The target was a DUF2093 domain-containing protein. Its binding site combined an acidic loop, strands rich in aromatic residues and one face of a helix.

Target sequence: MMNRYENPRIPGEARIRYLDGDYHIEAPGTFVRCAVTGQVIPLDELKYWSVERQEAYVDAAAALKRYQECEGRRN

The binder was an antibody Fv, starting from this sequence: VH: QVQLVQSGAEVKKPGASVKVSCKASGYTFTLYYINWVRQAPGQGLEWMGEIKISSGKTYYDEKFQGRVTMTRDTSISTAYMELSRLRSDDTAVYYCARSSKNPLAPDVYWGQGTTVTVSS VL: DIQMTQSPSFLSASVGDRVTITCRASQSVYIVVAWYQQKPEKAPKRLIYKATNLASGVPSRFSGSGSGTEFTLTISSLQPEDFATYYCQQSHDSIYTFGQGTKLEIK

In silico complex, binder last:
């Protein structure tokens, strides 16, 4: 549903650079969005992310779903 | 470049306490967790708990709850694990290990281990 | 605690063999599983993270598979330096757990 071209920064949404050990806040905010479900993730609950994809996941189930989507593409 | 250097071997009597240190270098100490893992002679790896270095918040395996205390001193980049009311079955090698906040991250770095012997 | 059960506990194999070790979680841990190798009197070394991803510097003969509750570590062609004890670990829960270990011995 969401258009990448029309995905502007929402007020209060942080802009994050994801790193192996932690993340770096490039623009202040209190949350990010799960790349798989679209759910809001408060920064103090942010636990799962991909450095390669530069995206966050709300929980391990979302991370698994992304993993399965990438595995399917190899076919 | 990432190093975790642990304090030296300890010999203790039952009922005593031991405090093992883990000095970190080569990275920003406050951005990571330190885990403590032990291994009794001839046995498997046993996770004891972890500490979030930035806040000092701890998570302990229930087996050690009430006997273990994990702390850190950010001014000298050092984590500590203290185990009280020692018993002979606490004889083990104790490891510190650095882990990411993100459990999907690739790297874990281990200290060299500290042998703790509990004997009468 | 989420229990991780490895099988087999002991495995005897020859250089060149294909070796498979399995790990079963008592509840879903999704893909939040790592595999470690430990040689006598040394700290563990991470081989696999995120169930299937090879850690840096680990030979390509090692591979991981699985998700949910069942996970596999495979060594495609066993080498002399691979004789060690292997552990799976889940870190999905706030309390992490290791499998009991699999000792791999030369036949």
């Amino acid at each position: 549903m969401m258009n990448r071209y029309e995905n502007p920064r929402i007020p209060g949404e942080a802009r994050i650079r994801y790193l192996d050990g932690d993340y770096h806040i490039e623009a202040p905010g209190t949350f990010v969005r799960c790349a798989v479900t679209g759910q809001v993730i408060p920064l103090d609950e942010l636990k799962y992310w991909s450095v390669e994809r530069q995206e966050a996941y709300v929980d391990a189930a979302a991370a698994l779903k992304r993993y399965q989507e990438c595995e399917g593409r190899r076919n | 470049q990432v190093q975790l250097v642990q304090s030296g071997a300890e010999v203790k009597k039952p009922g005593a306490s031991v405090k093992v240190s883990c000095k970190a270098s080569g990275y920003t100490f406050t951005l990571y967790y330190i885990n403590w893992v032990r291994q009794a002679p001839g046995q498997g790896l046993e996770w004891m708990g972890e500490i979030k270095i930035s806040s000092g918040k701890t998570y302990y395996d229930e087996k050690f709850q009430g006997r273990v205390t994990m702390t850190r001193d950010t001014s000298i980049s050092t984590a500590y694990m203290e185990l009280s009311r020692l018993r002979s079955d606490d004889t083990a090698v104790y490891y510190c290990a650095r882990s990411s906040k993100n459990p999907l991250a690739p790297d874990v770095y281990w200290g060299q281990g500290t042998t703790v012997t509990v004997s009468s | 605690d989420i229990q991780m059960t490895q099988s087999p506990s002991f495995l005897s194999a020859s250089v060149g063999d294909r070796v498979t070790i399995t790990c079963r979680a008592s509840q879903s841990v999704y893909i939040v599983v790592a595999w470690y190798q430990q040689k006598p009197e040394k700290a563990p070394k991470r081989l696999i993270y995120k169930a299937t991803n090879l850690a840096s510097g680990v030979p390509s003969r090692f591979s991981g598979s699985g998700s949910g509750t069942e996970f596999t570590l495979t060594i495609s062609s066993l080498q002399p330096e691979d004789f060690a004890t292997y552990y799976c670990q889940q870190s999905h829960d706030s309390i992490y757990t290791f499998g009991q270990g699999t000792k791999l011995e030369i036949k």

All structures here were computed, and the effect of each substitution was inferred from the predicted interface rather than measured. Binder residues carry the label HC (heavy chain) or LC (light chain), and unlabelled residues belong to the target. Numbering runs sequentially along each chain.

In the starting model, CDR-H3 did most of the work. HC S100, HC K101 and HC P106 met the acidic loop at D20, G21 and D22, while HC N102, HC P103 and HC L104 lay along K47, Y48 and W49. LC Y30, LC I31 and LC T52 covered the helix between A60 and Y67. Each step was made on, and compared with, the best design so far, called the baseline.

## Step 1: HC K101T

In terms of predicted binding, HC K101T was a setback from the starting design. This CDR-H3 lysine had formed a salt bridge with D22 and rested against W49. Threonine lacks both its charge and its reach, but could not be placed with confidence, so the cause remained uncertain. The lysine stayed.

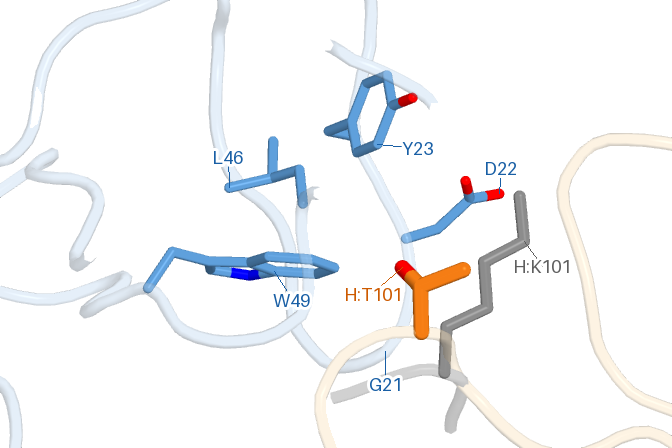
HC K101T near D22, L46 and W49, with the old side chain in gray, the new one in orange and target residues in blue. Each close-up shows one of several predicted models, with close polar atoms joined by dashes; the text counts only contacts that most of the models share.

## Step 2: HC P106K

Modeling suggested that, upon HC P106K, the binder gained a great deal of affinity. Proline had simply leaned on D20, whereas lysine hydrogen-bonded to it through its backbone. Nearby, HC A105 settled against D20 and the HC D107 backbone bonded to it too, although HC K101 lost its salt bridge. Proline has no amide hydrogen to donate, so the benefit may have come more from freeing the backbone than from adding charge. This variant became the baseline.

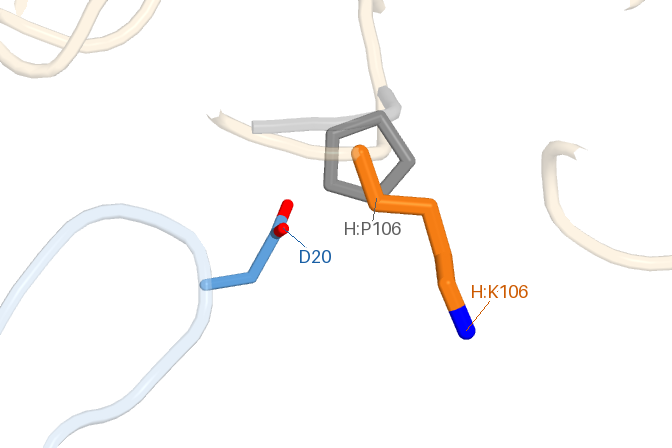
HC P106K beside target D20.

## Step 3: HC L31Y

Predicted binding after HC L31Y was on par with the baseline. In CDR-H1, leucine had only grazed D22, and tyrosine made fuller contact. An aromatic ring against a carboxylate probably offered little, and the substitution was not kept.

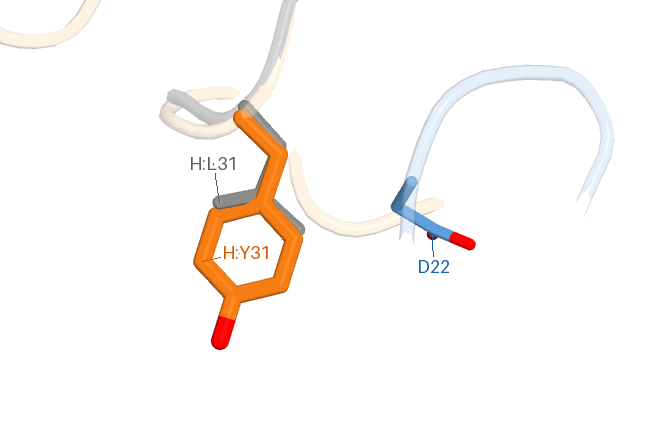
HC L31Y beside target D22.

## Step 4: HC L31S and LC N53S

When HC L31S and LC N53S were made together, predicted binding went up. HC S31 hydrogen-bonded to D22, a hydroxyl being a more natural partner for an acid than leucine. In CDR-L2, LC N53 had brushed E52, while its replacement made no consistent contact. The new bond was a plausible contributor, but neither substitution was tested alone. Both were carried forward.

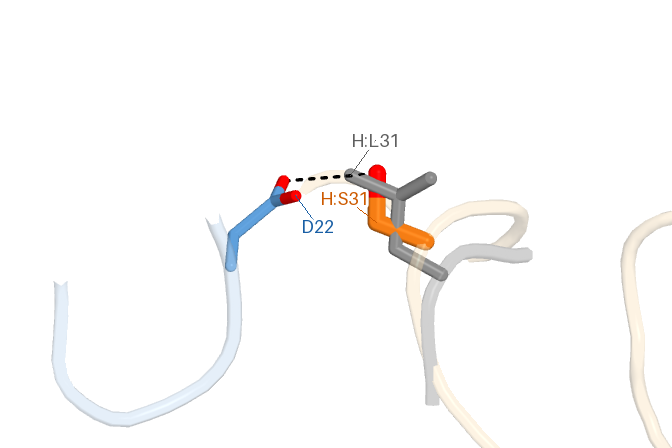
HC L31S beside target D22.

## Step 5: HC S54Y

For computed binding, HC S54Y was an improvement over the baseline. The CDR-H2 serine had made no lasting contact, but the larger tyrosine reached Y5, plausibly adding aromatic packing. Other contacts shifted too: HC S31 exchanged its bond to D22 for a backbone bond to R4, HC K101 moved from W49 to L46 and K47, and HC A105 left D20. The tyrosine joined the baseline.

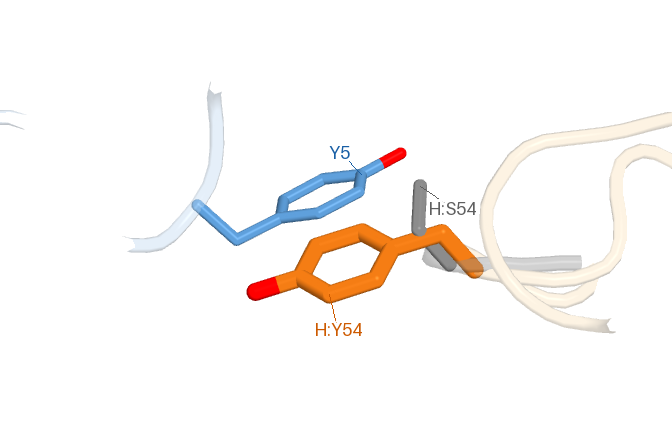
HC S54Y beside target Y5.

## Step 6: HC S100L and HC L104W

Modeling suggested that, with HC S100L and HC L104W, the binder lost a great deal of affinity. HC L100 still touched G21. The tryptophan kept Y48, added Y57 and A63, and hydrogen-bonded to the W49 backbone. However, HC S31 and HC K101 lost their bonds to R4 and L46, and HC Y32 came off G21. The extra bulk may have unseated neighbouring residues, though the blame could not be assigned to either substitution. Both were dropped.

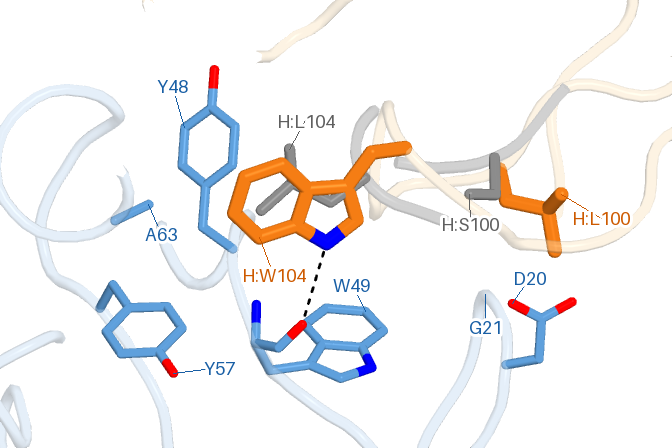
HC L104W and HC S100L with target G21, Y48, W49, Y57 and A63.

## Step 7: HC S31A

Computed binding after HC S31A roughly matched the baseline. Alanine preserved the bond to R4, which ran through the binder's backbone, so the hydroxyl appeared dispensable in this arrangement. Serine was retained.

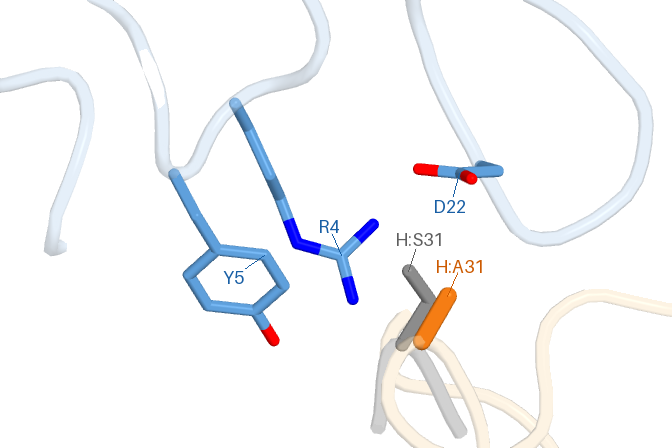
HC S31A among target R4, Y5 and D22.

## Step 8: HC Y54F and HC L104I

With HC Y54F and HC L104I in place, predicted binding went down sharply. Phenylalanine still met Y5 and isoleucine still met Y48. Meanwhile, HC K101 slipped from L46 and K47 back to W49, and HC N102 lost K47. Isoleucine branches close to the backbone and might have distorted CDR-H3, but the contacts neither explained so large a loss nor separated the two substitutions. Neither was kept.

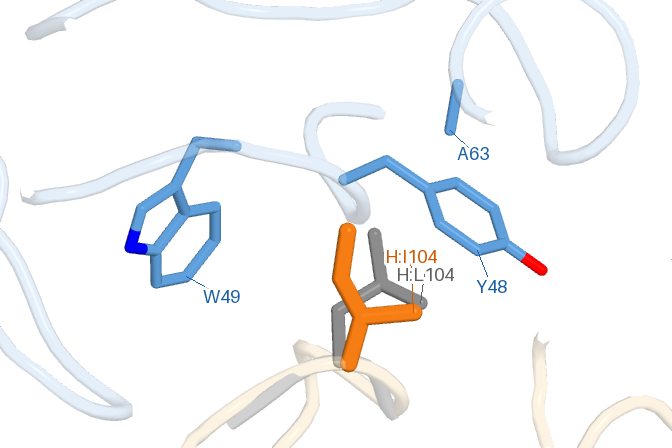
HC L104I with target Y48, W49 and A63.

## Step 9: HC K101P

In terms of modelled binding, HC K101P fell behind the baseline. Lysine had sat near the like charge of R4, yet it contacted L46 and K47 and bonded to the L46 backbone. Proline touched only R4, and HC N102 lost K47. New hydrogen bonds from HC S31 to D22 and HC S100 to G21, along with HC A105 returning to D20, apparently did not compensate. The baseline stood.

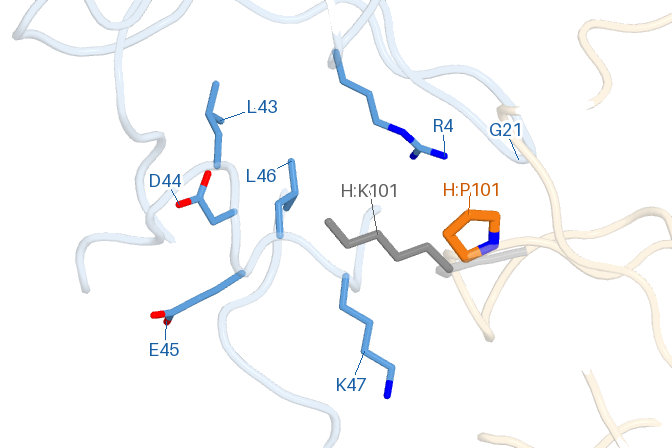
HC K101P near target R4, G21, L46 and K47.

## Step 10: HC P103D

The model indicated that the binder gained affinity upon HC P103D. Proline had rested against K47 and Y48. Aspartate stayed against Y48, hydrogen-bonded to it, and formed a backbone-to-backbone bond with K47. HC N102 gained a bond to the D20 backbone, and HC K101 recovered W49 and its D22 salt bridge while giving up its L46 bond. HC S31 and HC Y54 let go of R4 and Y5. Better polar pairing at the centre seemed to outweigh these losses, and the substitution was adopted.

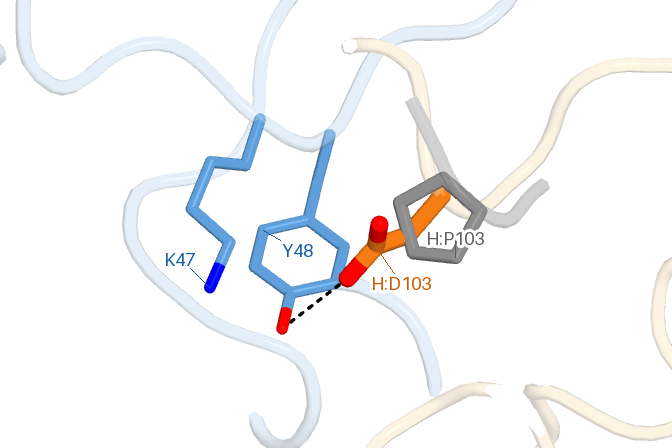
HC P103D beside target K47 and Y48.

## Step 11: HC Y54S and LC S94H

Predicted binding after HC Y54S and LC S94H was worse than that of the baseline. Neither residue at HC position 54 held a steady contact, and the CDR-L3 histidine merely skimmed K47, which serine had not engaged. These contacts did not explain the decline, although it was consistent with the preference for tyrosine in step 5. The pair was set aside.

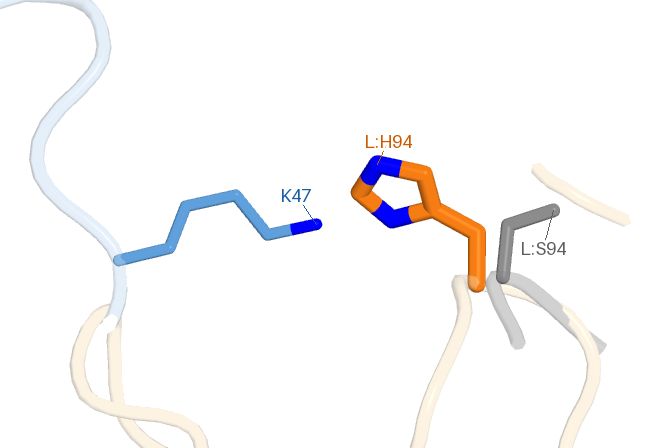
LC S94H beside target K47.

## Step 12: HC S31Y and HC K106H

When HC S31Y and HC K106H were introduced, predicted binding stayed about level. Serine had only grazed D22, whereas tyrosine lay against N3 and Y5 and hydrogen-bonded to N3 and, through its backbone, R4. HC Y54 regained Y5. Perhaps offsetting this, HC K101 lost its salt bridge and moved against the positively charged R4. Histidine preserved the backbone bond to D20, fitting the idea that the main chain mattered most at HC position 106. Neither substitution was carried forward.

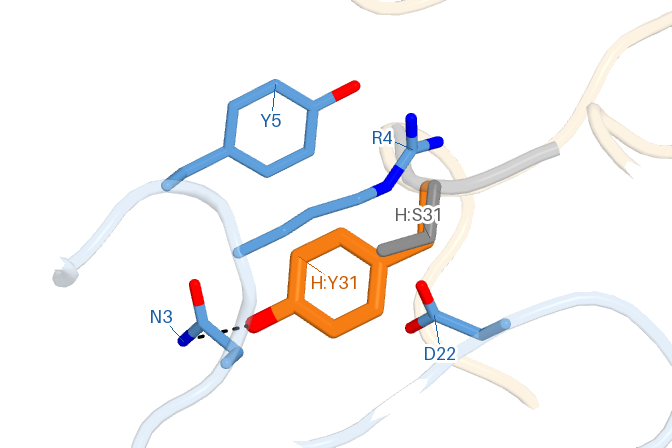
HC S31Y among target N3, R4, Y5 and D22.

## Step 13: LC I31F

For predicted binding, LC I31F was neither a gain nor a loss. In CDR-L1, phenylalanine kept isoleucine's contacts with L64 and Y67 and added A63. Y67 exchanged LC T52 for LC K50 and LC S53, and HC D103 formed a salt bridge with K47. The helix seemed to accept either hydrophobic side chain, with no evident return on the added contacts. Isoleucine remained.

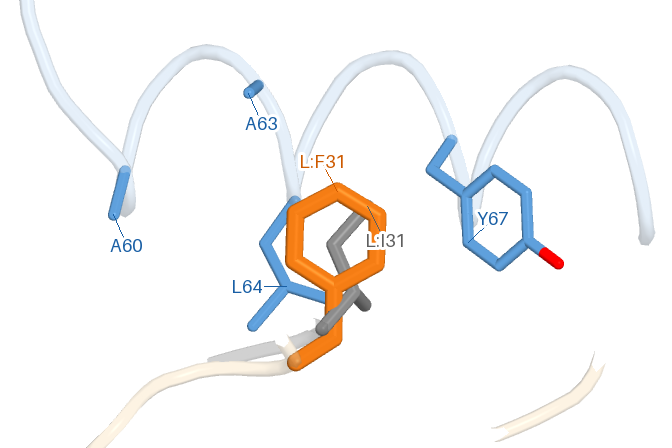
LC I31F against target A60, A63, L64 and Y67.

## Step 14: HC D107I

Modeling suggested that HC D107I cost the binder much of its affinity. Aspartate had placed a negative charge near D20, but also bonded to it through the backbone. Isoleucine made no stable contact, and HC N102, HC A105 and HC K106 all lost interactions with D20, while HC L104 gained A63. The aspartate probably supported a loop shape worth more than any repulsion it caused, and it was kept.

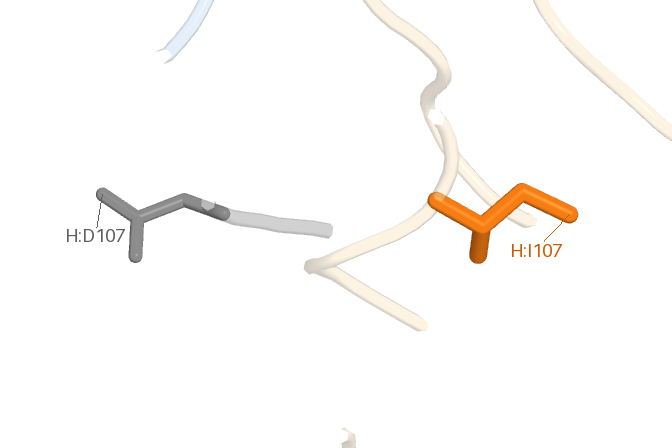
HC D107I, with the old binder laid onto the new pose and no target residue close enough to draw.

## Step 15: HC N102L and LC I31D

Computed binding after HC N102L and LC I31D was far worse than that of the baseline. Asparagine had bonded to the backbones of D20 and W49, which a leucine side chain cannot do. Isoleucine had covered L64 and Y67, an unpromising surface for a charged aspartate. Either change could have been responsible, and the variant gave no reliable pose to inspect. Both were discarded.

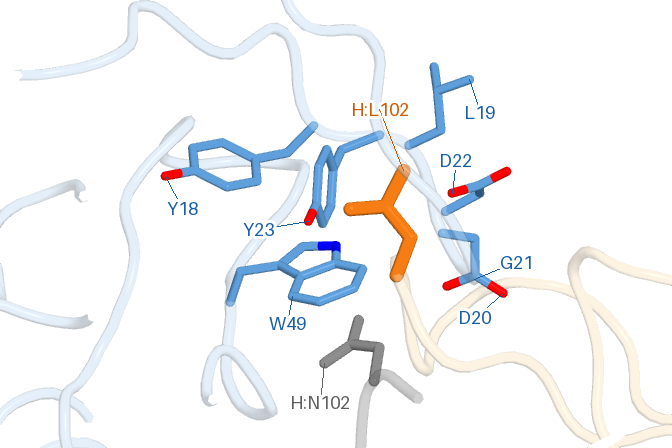
HC N102L near target D20, G21, D22 and W49, with the variant laid onto the earlier design's pose.

## The resulting design

The best design was the baseline set in step 10, carrying HC L31S, HC S54Y, HC P103D, HC P106K and LC N53S. Its interface was modelled with confidence, and its predicted binding was far better than the start's.

Final sequence: VH: QVQLVQSGAEVKKPGASVKVSCKASGYTFTSYYINWVRQAPGQGLEWMGEIKIYSGKTYYDEKFQGRVTMTRDTSISTAYMELSRLRSDDTAVYYCARSSKNDLAKDVYWGQGTTVTVSS VL: DIQMTQSPSFLSASVGDRVTITCRASQSVYIVVAWYQQKPEKAPKRLIYKATSLASGVPSRFSGSGSGTEFTLTISSLQPEDFATYYCQQSHDSIYTFGQGTKLEIK

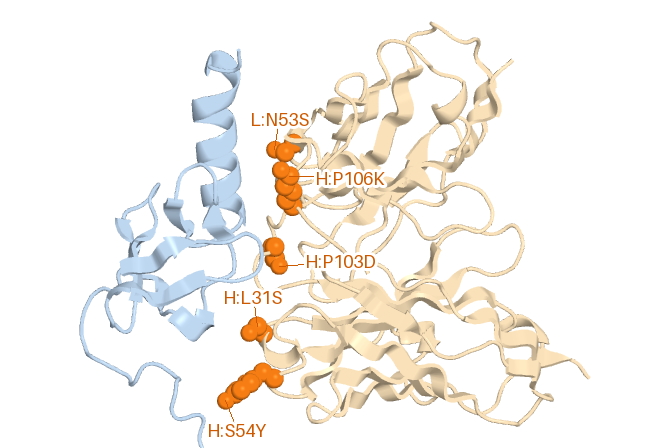
The final complex, with the target in pale blue, the binder in pale orange and side chains that differ from the start as orange spheres.

Above all, the predictions favored a CDR-H3 that hydrogen-bonded to D20 and to the stretch from K47 to W49. That meant aspartate over proline at HC 103, an available backbone amide at HC 106, and aspartate retained at HC 107 despite the nearby like charge. Lysine at HC 101 outperformed both threonine and proline. The best design also kept a small HC S100 against G21, a polar HC N102 bridging two parts of the target backbone, and HC L104 against Y48 and Y57, although these positions were only changed in pairs.

On the helix, the favored designs offered hydrophobic side chains, with tyrosine at LC 30 and isoleucine or phenylalanine at LC 31. At the edge, HC 31 was tolerant and tyrosine was preferred to serine at HC 54. The predictions argued against prolines at the tested CDR-H3 positions, against replacing that loop's polar residues with hydrophobic ones, and against adding bulk merely to collect more contacts.